Scientist: How does an antibody grip a surface that mixes charged loops, polar helical side chains and small hydrophobic patches? That is the problem at this site on a DNA-binding MarR family transcriptional regulator from Alphaproteobacteria.

The target sequence is: MTSAASTPAYVLDEQIGFILRQVSQRHTTIFMTLMGEDLTPTQWAALAKLHQLGPLSQNLLGRHTAMDAATIKGVVDRLTKRGLTATSPDPDDGRRLLVALTPEGEAMVERCLPRAIAITEETLKELSAAERATLTALLQKML

The starting antibody Fv is: VH: EVQLVESGGGLVKPGGSLRLSCAASGYTVDGFPLHWVRQAPGKGLEWIGYILGAAHTNHYNEKFKTRFTISVDKAKNSAYLQMNSLRAEDTAVYYCTRDTHDTNVFAYWGQGTLVTVSS VL: DIQMTQSPSSLSASVGDRVTITCRASEDIGNLLAWYQQKPGKVPKLLIYDADSLQTGVPSRFSGTGSGTDYTLTISSLQPEDVATYFCQQGYIRTRTFGQGTKLEIK

Folding the sequences together gives this model.
Amino acid sequence: MTSAASTPAYVLDEQIGFILRQVSQRHTTIFMTLMGEDLTPTQWAALAKLHQLGPLSQNLLGRHTAMDAATIKGVVDRLTKRGLTATSPDPDDGRRLLVALTPEGEAMVERCLPRAIAITEETLKELSAAERATLTALLQKML
Amino acid sequence: EVQLVESGGGLVKPGGSLRLSCAASGYTVDGFPLHWVRQAPGKGLEWIGYILGAAHTNHYNEKFKTRFTISVDKAKNSAYLQMNSLRAEDTAVYYCTRDTHDTNVFAYWGQGTLVTVSS
Amino acid sequence: DIQMTQSPSSLSASVGDRVTITCRASEDIGNLLAWYQQKPGKVPKLLIYDADSLQTGVPSRFSGTGSGTDYTLTISSLQPEDVATYFCQQGYIRTRTFGQGTKLEIK
Repeated sequence: MTSAASTPAYVLDEQIGFILRQVSQRHTTIFMTLMGEDLTPTQWAALAKLHQLGPLSQNLLGRHTAMDAATIKGVVDRLTKRGLTATSPDPDDGRRLLVALTPEGEAMVERCLPRAIAITEETLKELSAAERATLTALLQKML
Repeated sequence: EVQLVESGGGLVKPGGSLRLSCAASGYTVDGFPLHWVRQAPGKGLEWIGYILGAAHTNHYNEKFKTRFTISVDKAKNSAYLQMNSLRAEDTAVYYCTRDTHDTNVFAYWGQGTLVTVSS
Repeated sequence: DIQMTQSPSSLSASVGDRVTITCRASEDIGNLLAWYQQKPGKVPKLLIYDADSLQTGVPSRFSGTGSGTDYTLTISSLQPEDVATYFCQQGYIRTRTFGQGTKLEIK
């Protein structure tokens, strides 16, 4: 023993963490298939937020994309090497970087927006409109 | 201390052009987003656009995109608003602005320069 | 573009009154809302950013609340120097937009 009667049975397939990991893997596969442009989901998140908000400090961009300081730095470095973003030191605080889309980054986002919409539709295709609204609300509640 | 000073306003006839200047001091204008905002007499505030010279990026309110251009001269530490094909409704006080943290609020304002478009 | 609608367009209140001004966005702006004060003959001054954060040097009688599409600026006890026009502004998308303004006067 350990007896299942004295400890609730643990079935991996029923665990929320395992389900979320599988859903995330499915989303990533759909993303990589439909997005093109050699963009990862985190790179796209950064580009889309910069397009939405305009220039941001690197740390604020990290907060808006749910990335820690090391992760957002790596994402911005890779996007800057591709010419999609540019950075400049904050003249009031040299420890801060401002991040902005370049003209090439702007064009990339505009070209990719329809694909991002398609990725969302494919990811959620098995759900009705009501189920999508409920799922989104429940997931936001868990954040 | 950050200061912004606008100049170049005046009377212009409809269809004319005018270039406004924004002289910056206390920081390097090229390295921080600079915005233009206008206010018609007795009216509210209207955002025109921004430029970030160091990143070669800009964005405009669609209303002005074809007639107005924002630029930066790093050597003079100045920004400019080139306004073409002016109309009576472009009569306003024009401000240049900048933030203290990030680019989505306007913490520093110049004193404004008045543009009057009248026949 | 995101439209910002302020209410009321103008109001009069007495010194010591609690004053509220509302701002409604045409869509959810994620608390990325600023409030500005423009005294007669002066340039706009930032009061509140991120819906509820008080800018340095702004008196504590000013506060902001709200979420989603509905935001409120409150002056807890109106002072004579608070005579101004107040504007909200969304920073949620890079095409910034302002409310039309609320003119506040003392009775």

Colleague: All structures and binding effects here are predicted, not measured. Numbering is sequential along each chain, and binder residues carry a VH or VL label. Each candidate is built on and compared with the baseline, the best design so far.

Scientist: What does VL Y92N do in CDR-L3?

Colleague: Predicted affinity increases, making this the baseline. Tyrosine lies against target Q52, a helix residue, and forms a backbone hydrogen bond to it. Asparagine keeps that bond and trades the packing for a side-chain hydrogen bond, a plausible pairing of amides.

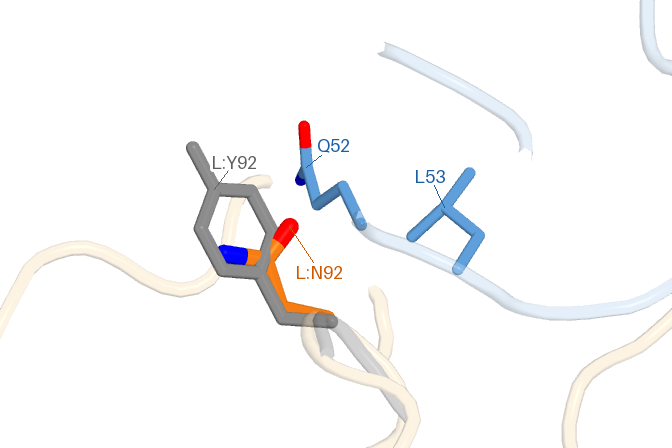
VL Y92N is shown near target Q52 and L53, with the old side chain gray, the new one orange and target residues blue. Dashes in these pictures mark polar contacts in a single prediction; the text follows the consensus of the predictions, so the two can differ.

Scientist: And VL N92V at the same position?

Colleague: Predicted affinity is far lower, so asparagine stays. The valine cannot be placed reliably in the modelled complex. Its side chain cannot hydrogen-bond to target Q52, and its branching may disturb the loop, but that is inference.

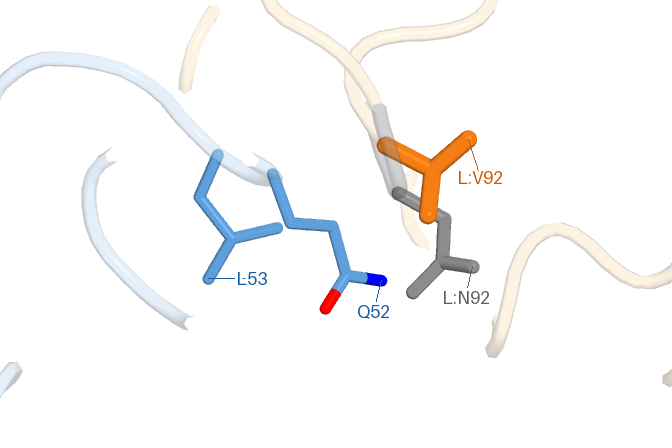
VL N92V is shown near target Q52 and L53.

Scientist: What about VH A55L in CDR-H2?

Colleague: Predicted affinity is higher, and leucine is kept. Alanine only grazes the target, whereas leucine rests against strand residues A86, T87, S88 and A100. Covering that surface seems to outweigh losses in CDR-H1: VH Y27 leaves target P91, VH P33 leaves target L98, and VH G31 loses its backbone hydrogen bond to target S88.

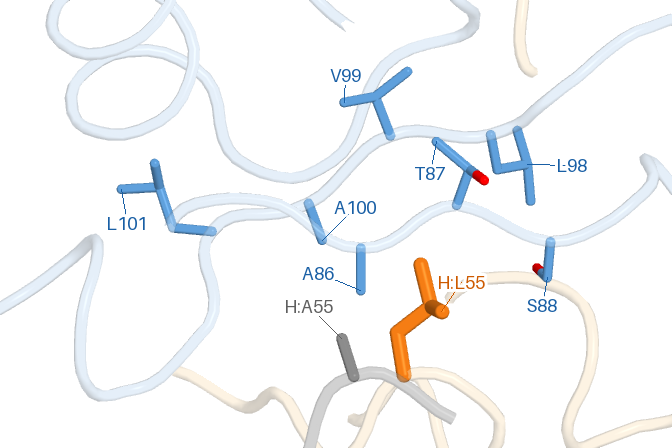
VH A55L is shown with target residues including A86, T87, S88 and A100.

Scientist: How do VH F32H and P33V fare together in CDR-H1?

Colleague: They increase predicted affinity and join the baseline. Histidine gives up phenylalanine's packing against target P91 and L98, merely brushing D90 and R96, while valine sits on target P55 as proline does. VH T28 now meets target P91 and hydrogen-bonds to D92 through backbone and side chain. That may repay the lost salt bridge from VH R98 to target D92 and hydrogen bond from VH H101 to target D90. Neither replacement can be credited alone.

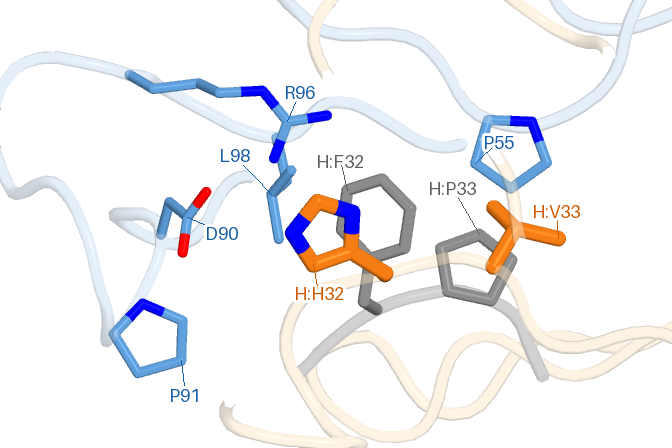
VH F32H and P33V are shown with target P55, D90, P91, R96 and L98.

Scientist: What happens with VH H101R in CDR-H3, plus VL I93S and R94K in CDR-L3?

Colleague: Predicted affinity increases, and all three carry forward. VH R101 loses histidine's hydrogen bond to target R96 but still lies against it, and forms a salt bridge with target D90. VL S93, like isoleucine, hardly reaches target Q52. VL K94 keeps the hydrogen bonds to the target backbone at H51 and Q52 and the salt bridge to E106, while its packing shifts from H51 and G54 to L53 and G54. The new charge pair may help, but its effect is not isolated.

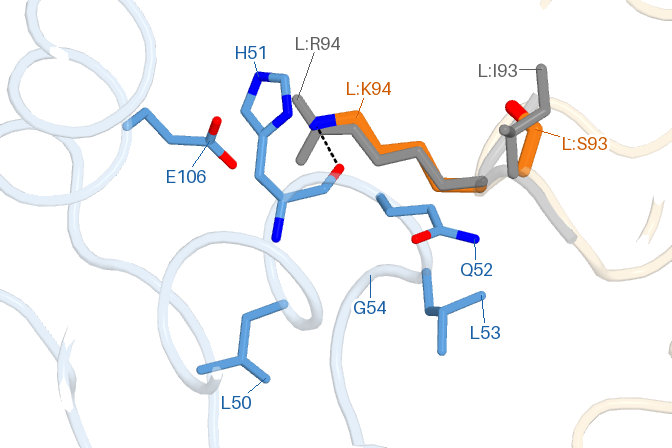
VL R94K and I93S are shown with target L50 through G54 and E106.

Scientist: What does VH Y27D do in CDR-H1?

Colleague: It lowers predicted affinity, so the baseline stands. Tyrosine only skims target D92, whereas aspartate puts a like charge beside it. VH H32 gains packing on target P91, but VH T28 loses its hold on target P91 and D92. Both repulsion and loop rearrangement could contribute.

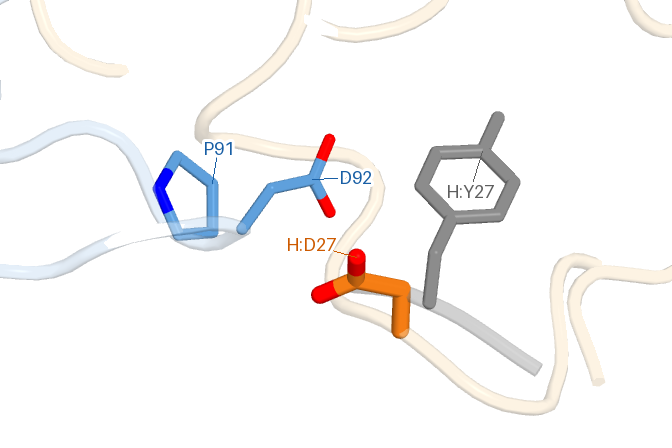
VH Y27D is shown near target P91 and D92.

Scientist: And VH T57V in CDR-H2?

Colleague: Predicted affinity is about the same, and threonine stays. It sits at the fringe of target P55 and A100. Valine settles against P55, but that nonpolar contact brings no evident benefit.

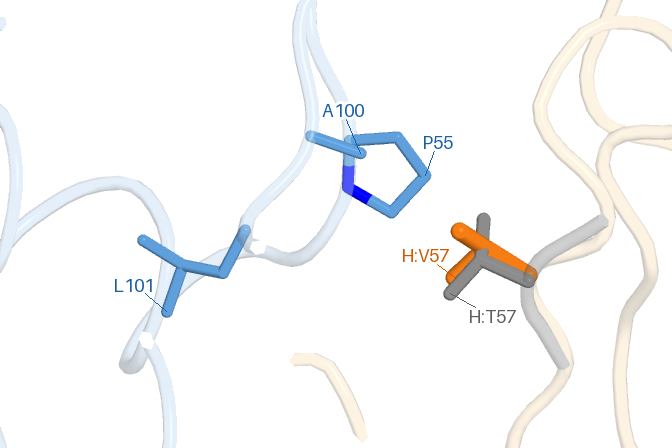
VH T57V is shown with target P55, A100 and L101.

Scientist: How about VH G31S in CDR-H1 with VL N31K in CDR-L1?

Colleague: This candidate leaves predicted affinity essentially unchanged and is not adopted. Serine preserves glycine's backbone hydrogen bond to target R96 and adds packing against P91. At VL 31, neither asparagine nor lysine engages the target consistently.

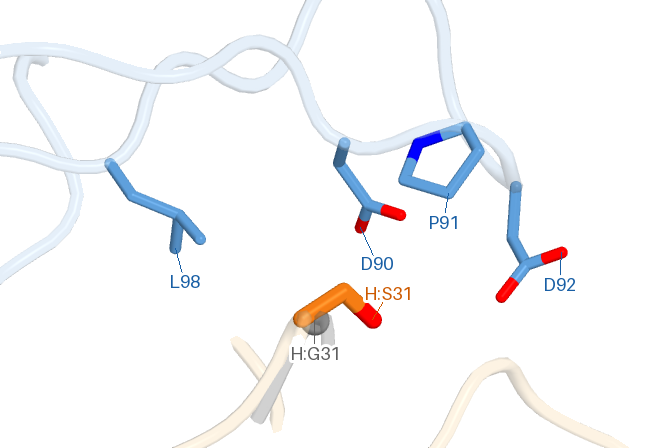
VH G31S is shown with target D90, P91, D92 and L98.

Scientist: What comes of VH L52Y in CDR-H2?

Colleague: Predicted affinity decreases sharply, so leucine remains. Tyrosine keeps the contact with target P55, reaches S88 and L98, and hydrogen-bonds to S88. However, VH L55 loses target L98 and V99, and VH G31 loses its bond to target R96. The larger ring probably gains its contacts by displacing its neighbours.

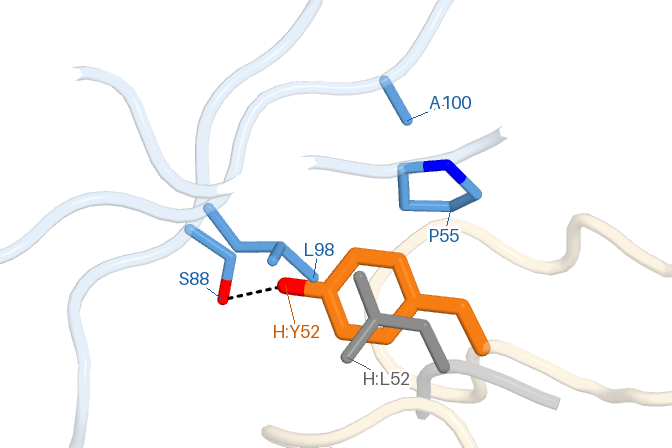
VH L52Y is shown with target P55, S88, L98 and A100.

Scientist: Suppose VH Y27T and Y50L are combined with VL S93I?

Colleague: Predicted affinity is much lower, and none is kept. VH T27 loses tyrosine's faint touch on target D92. VH L50, in CDR-H2, still lies on target P55, and VL I93 fits closer to target Q52 than serine does. VH H32 gains target P91, but the hydrogen bonds from VH T28 to target D92 and VH G31 to target R96 vanish. Those losses may explain the drop, though no single replacement can be blamed.

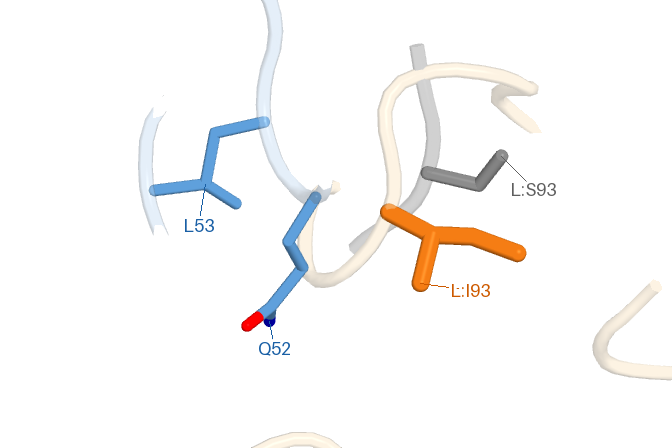
VL S93I is shown near target Q52 and L53.

Scientist: What if VL N92Y restores the original tyrosine?

Colleague: Predicted affinity holds about level, so the baseline keeps asparagine. The backbone bond to target Q52 persists, and packing replaces the side-chain hydrogen bond. Asparagine's earlier advantage may depend on the surrounding sequence; these contacts do not explain the difference.

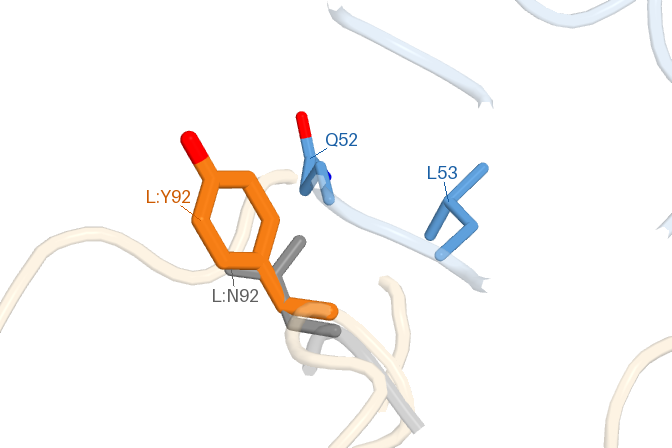
VL N92Y is shown near target Q52 and L53.

Scientist: And VH Y27T paired with VL L32Y in CDR-L1?

Colleague: Predicted affinity decreases, and both are set aside. VH T27, like tyrosine, scarcely meets target D92. VL Y32 retains leucine's packing on target H64 and adds a hydrogen bond to it. Salt bridges form from VH R98 to target D92 and VH D102 to target R96, and VH H32 contacts target P91. Yet VH T28 loses target P91 and D92. Every candidate replacing VH Y27 loses the VH T28 hydrogen bonds, suggesting that the tyrosine helps position the loop.

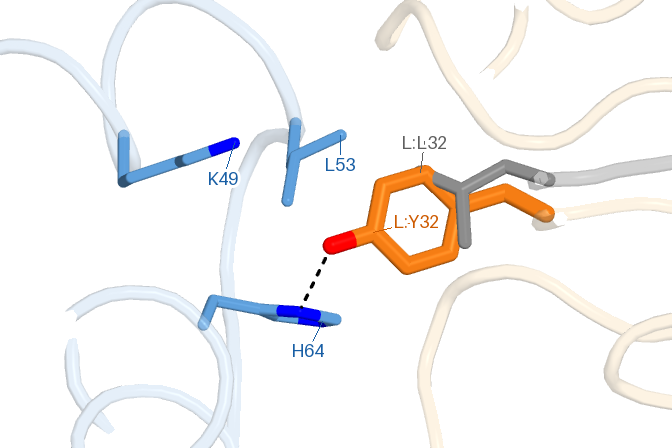
VL L32Y is shown with target K49, L53 and H64.

Scientist: What about VH L55V with VL L32V and R96P?

Colleague: Predicted affinity is far lower, leaving the baseline as it is. The shorter VH V55 retains target A86, T87 and S88 but misses L98, V99 and A100. VL V32 loses target H64, and VL P96, in CDR-L3, loses arginine's light contact with target L53. VH G31's bond to target R96 also goes, although VH D102 gains a salt bridge there. Reduced packing is a plausible cause, but the proline could also reshape its loop.

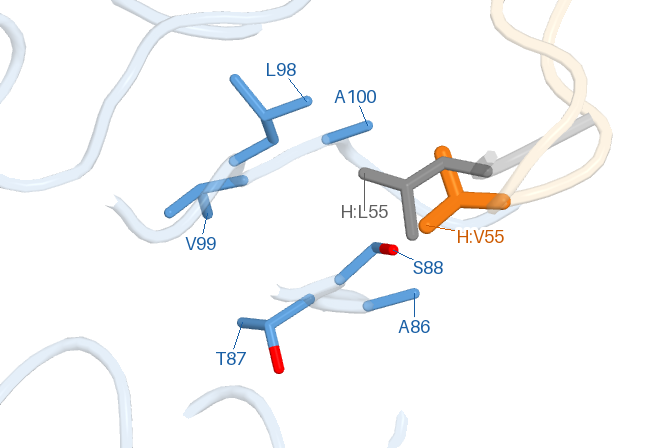
VH L55V is shown with target A86 through S88 and L98 through A100.

Scientist: How does VH G31P fare?

Colleague: There is a large decrease in predicted affinity, so glycine stays. Proline touches target P91 and L98 but loses the backbone hydrogen bond to R96. VH L55 slips off target L98 and V99, while VH D102 gains a hydrogen bond to target S57. Since serine appears tolerated here, the likely trouble is proline's constrained backbone.

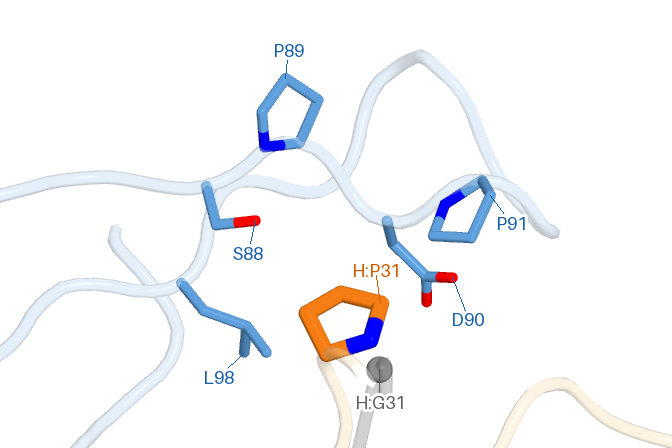
VH G31P is shown with target S88 through P91 and L98.

Scientist: Which design is best overall?

Colleague: The one carrying VH F32H, P33V, A55L and H101R with VL Y92N, I93S and R94K. Its predicted affinity is far higher than the starting design's, and its interface is modelled with confidence.

Its sequence is: VH: EVQLVESGGGLVKPGGSLRLSCAASGYTVDGHVLHWVRQAPGKGLEWIGYILGALHTNHYNEKFKTRFTISVDKAKNSAYLQMNSLRAEDTAVYYCTRDTRDTNVFAYWGQGTLVTVSS VL: DIQMTQSPSSLSASVGDRVTITCRASEDIGNLLAWYQQKPGKVPKLLIYDADSLQTGVPSRFSGTGSGTDYTLTISSLQPEDVATYFCQQGNSKTRTFGQGTKLEIK

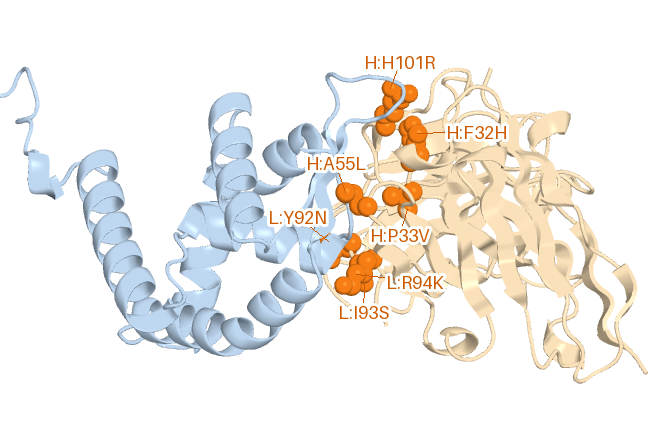
The whole final complex is shown with the target pale blue, the binder pale orange and side chains that differ from the start as orange spheres.

Scientist: So what does this target want from a binder?

Colleague: The predictions favor leucine at VH 55 to span the target's strands, with VH Y50 and L52 against target P55. At the charged loop, they favor hydrogen bonding from VH T28 to target D92, a small residue at VH 31 whose backbone reaches target R96, and a positive VH R101 beside target D90. Along the helices, the favored design pairs acidic VH D102 with target R63, basic VL K94 with target E106, hydrophobic VL L32 with target H64, and asparagine at VL 92 with target Q52, where tyrosine also serves.

They argue against valine at VL 92, proline at VH 31, tyrosine at VH 52 and replacing VH Y27, and less directly against shortening VH L55. Added contacts tend not to help predicted affinity when they cost the hydrogen bonds between CDR-H1 and the target's charged loop.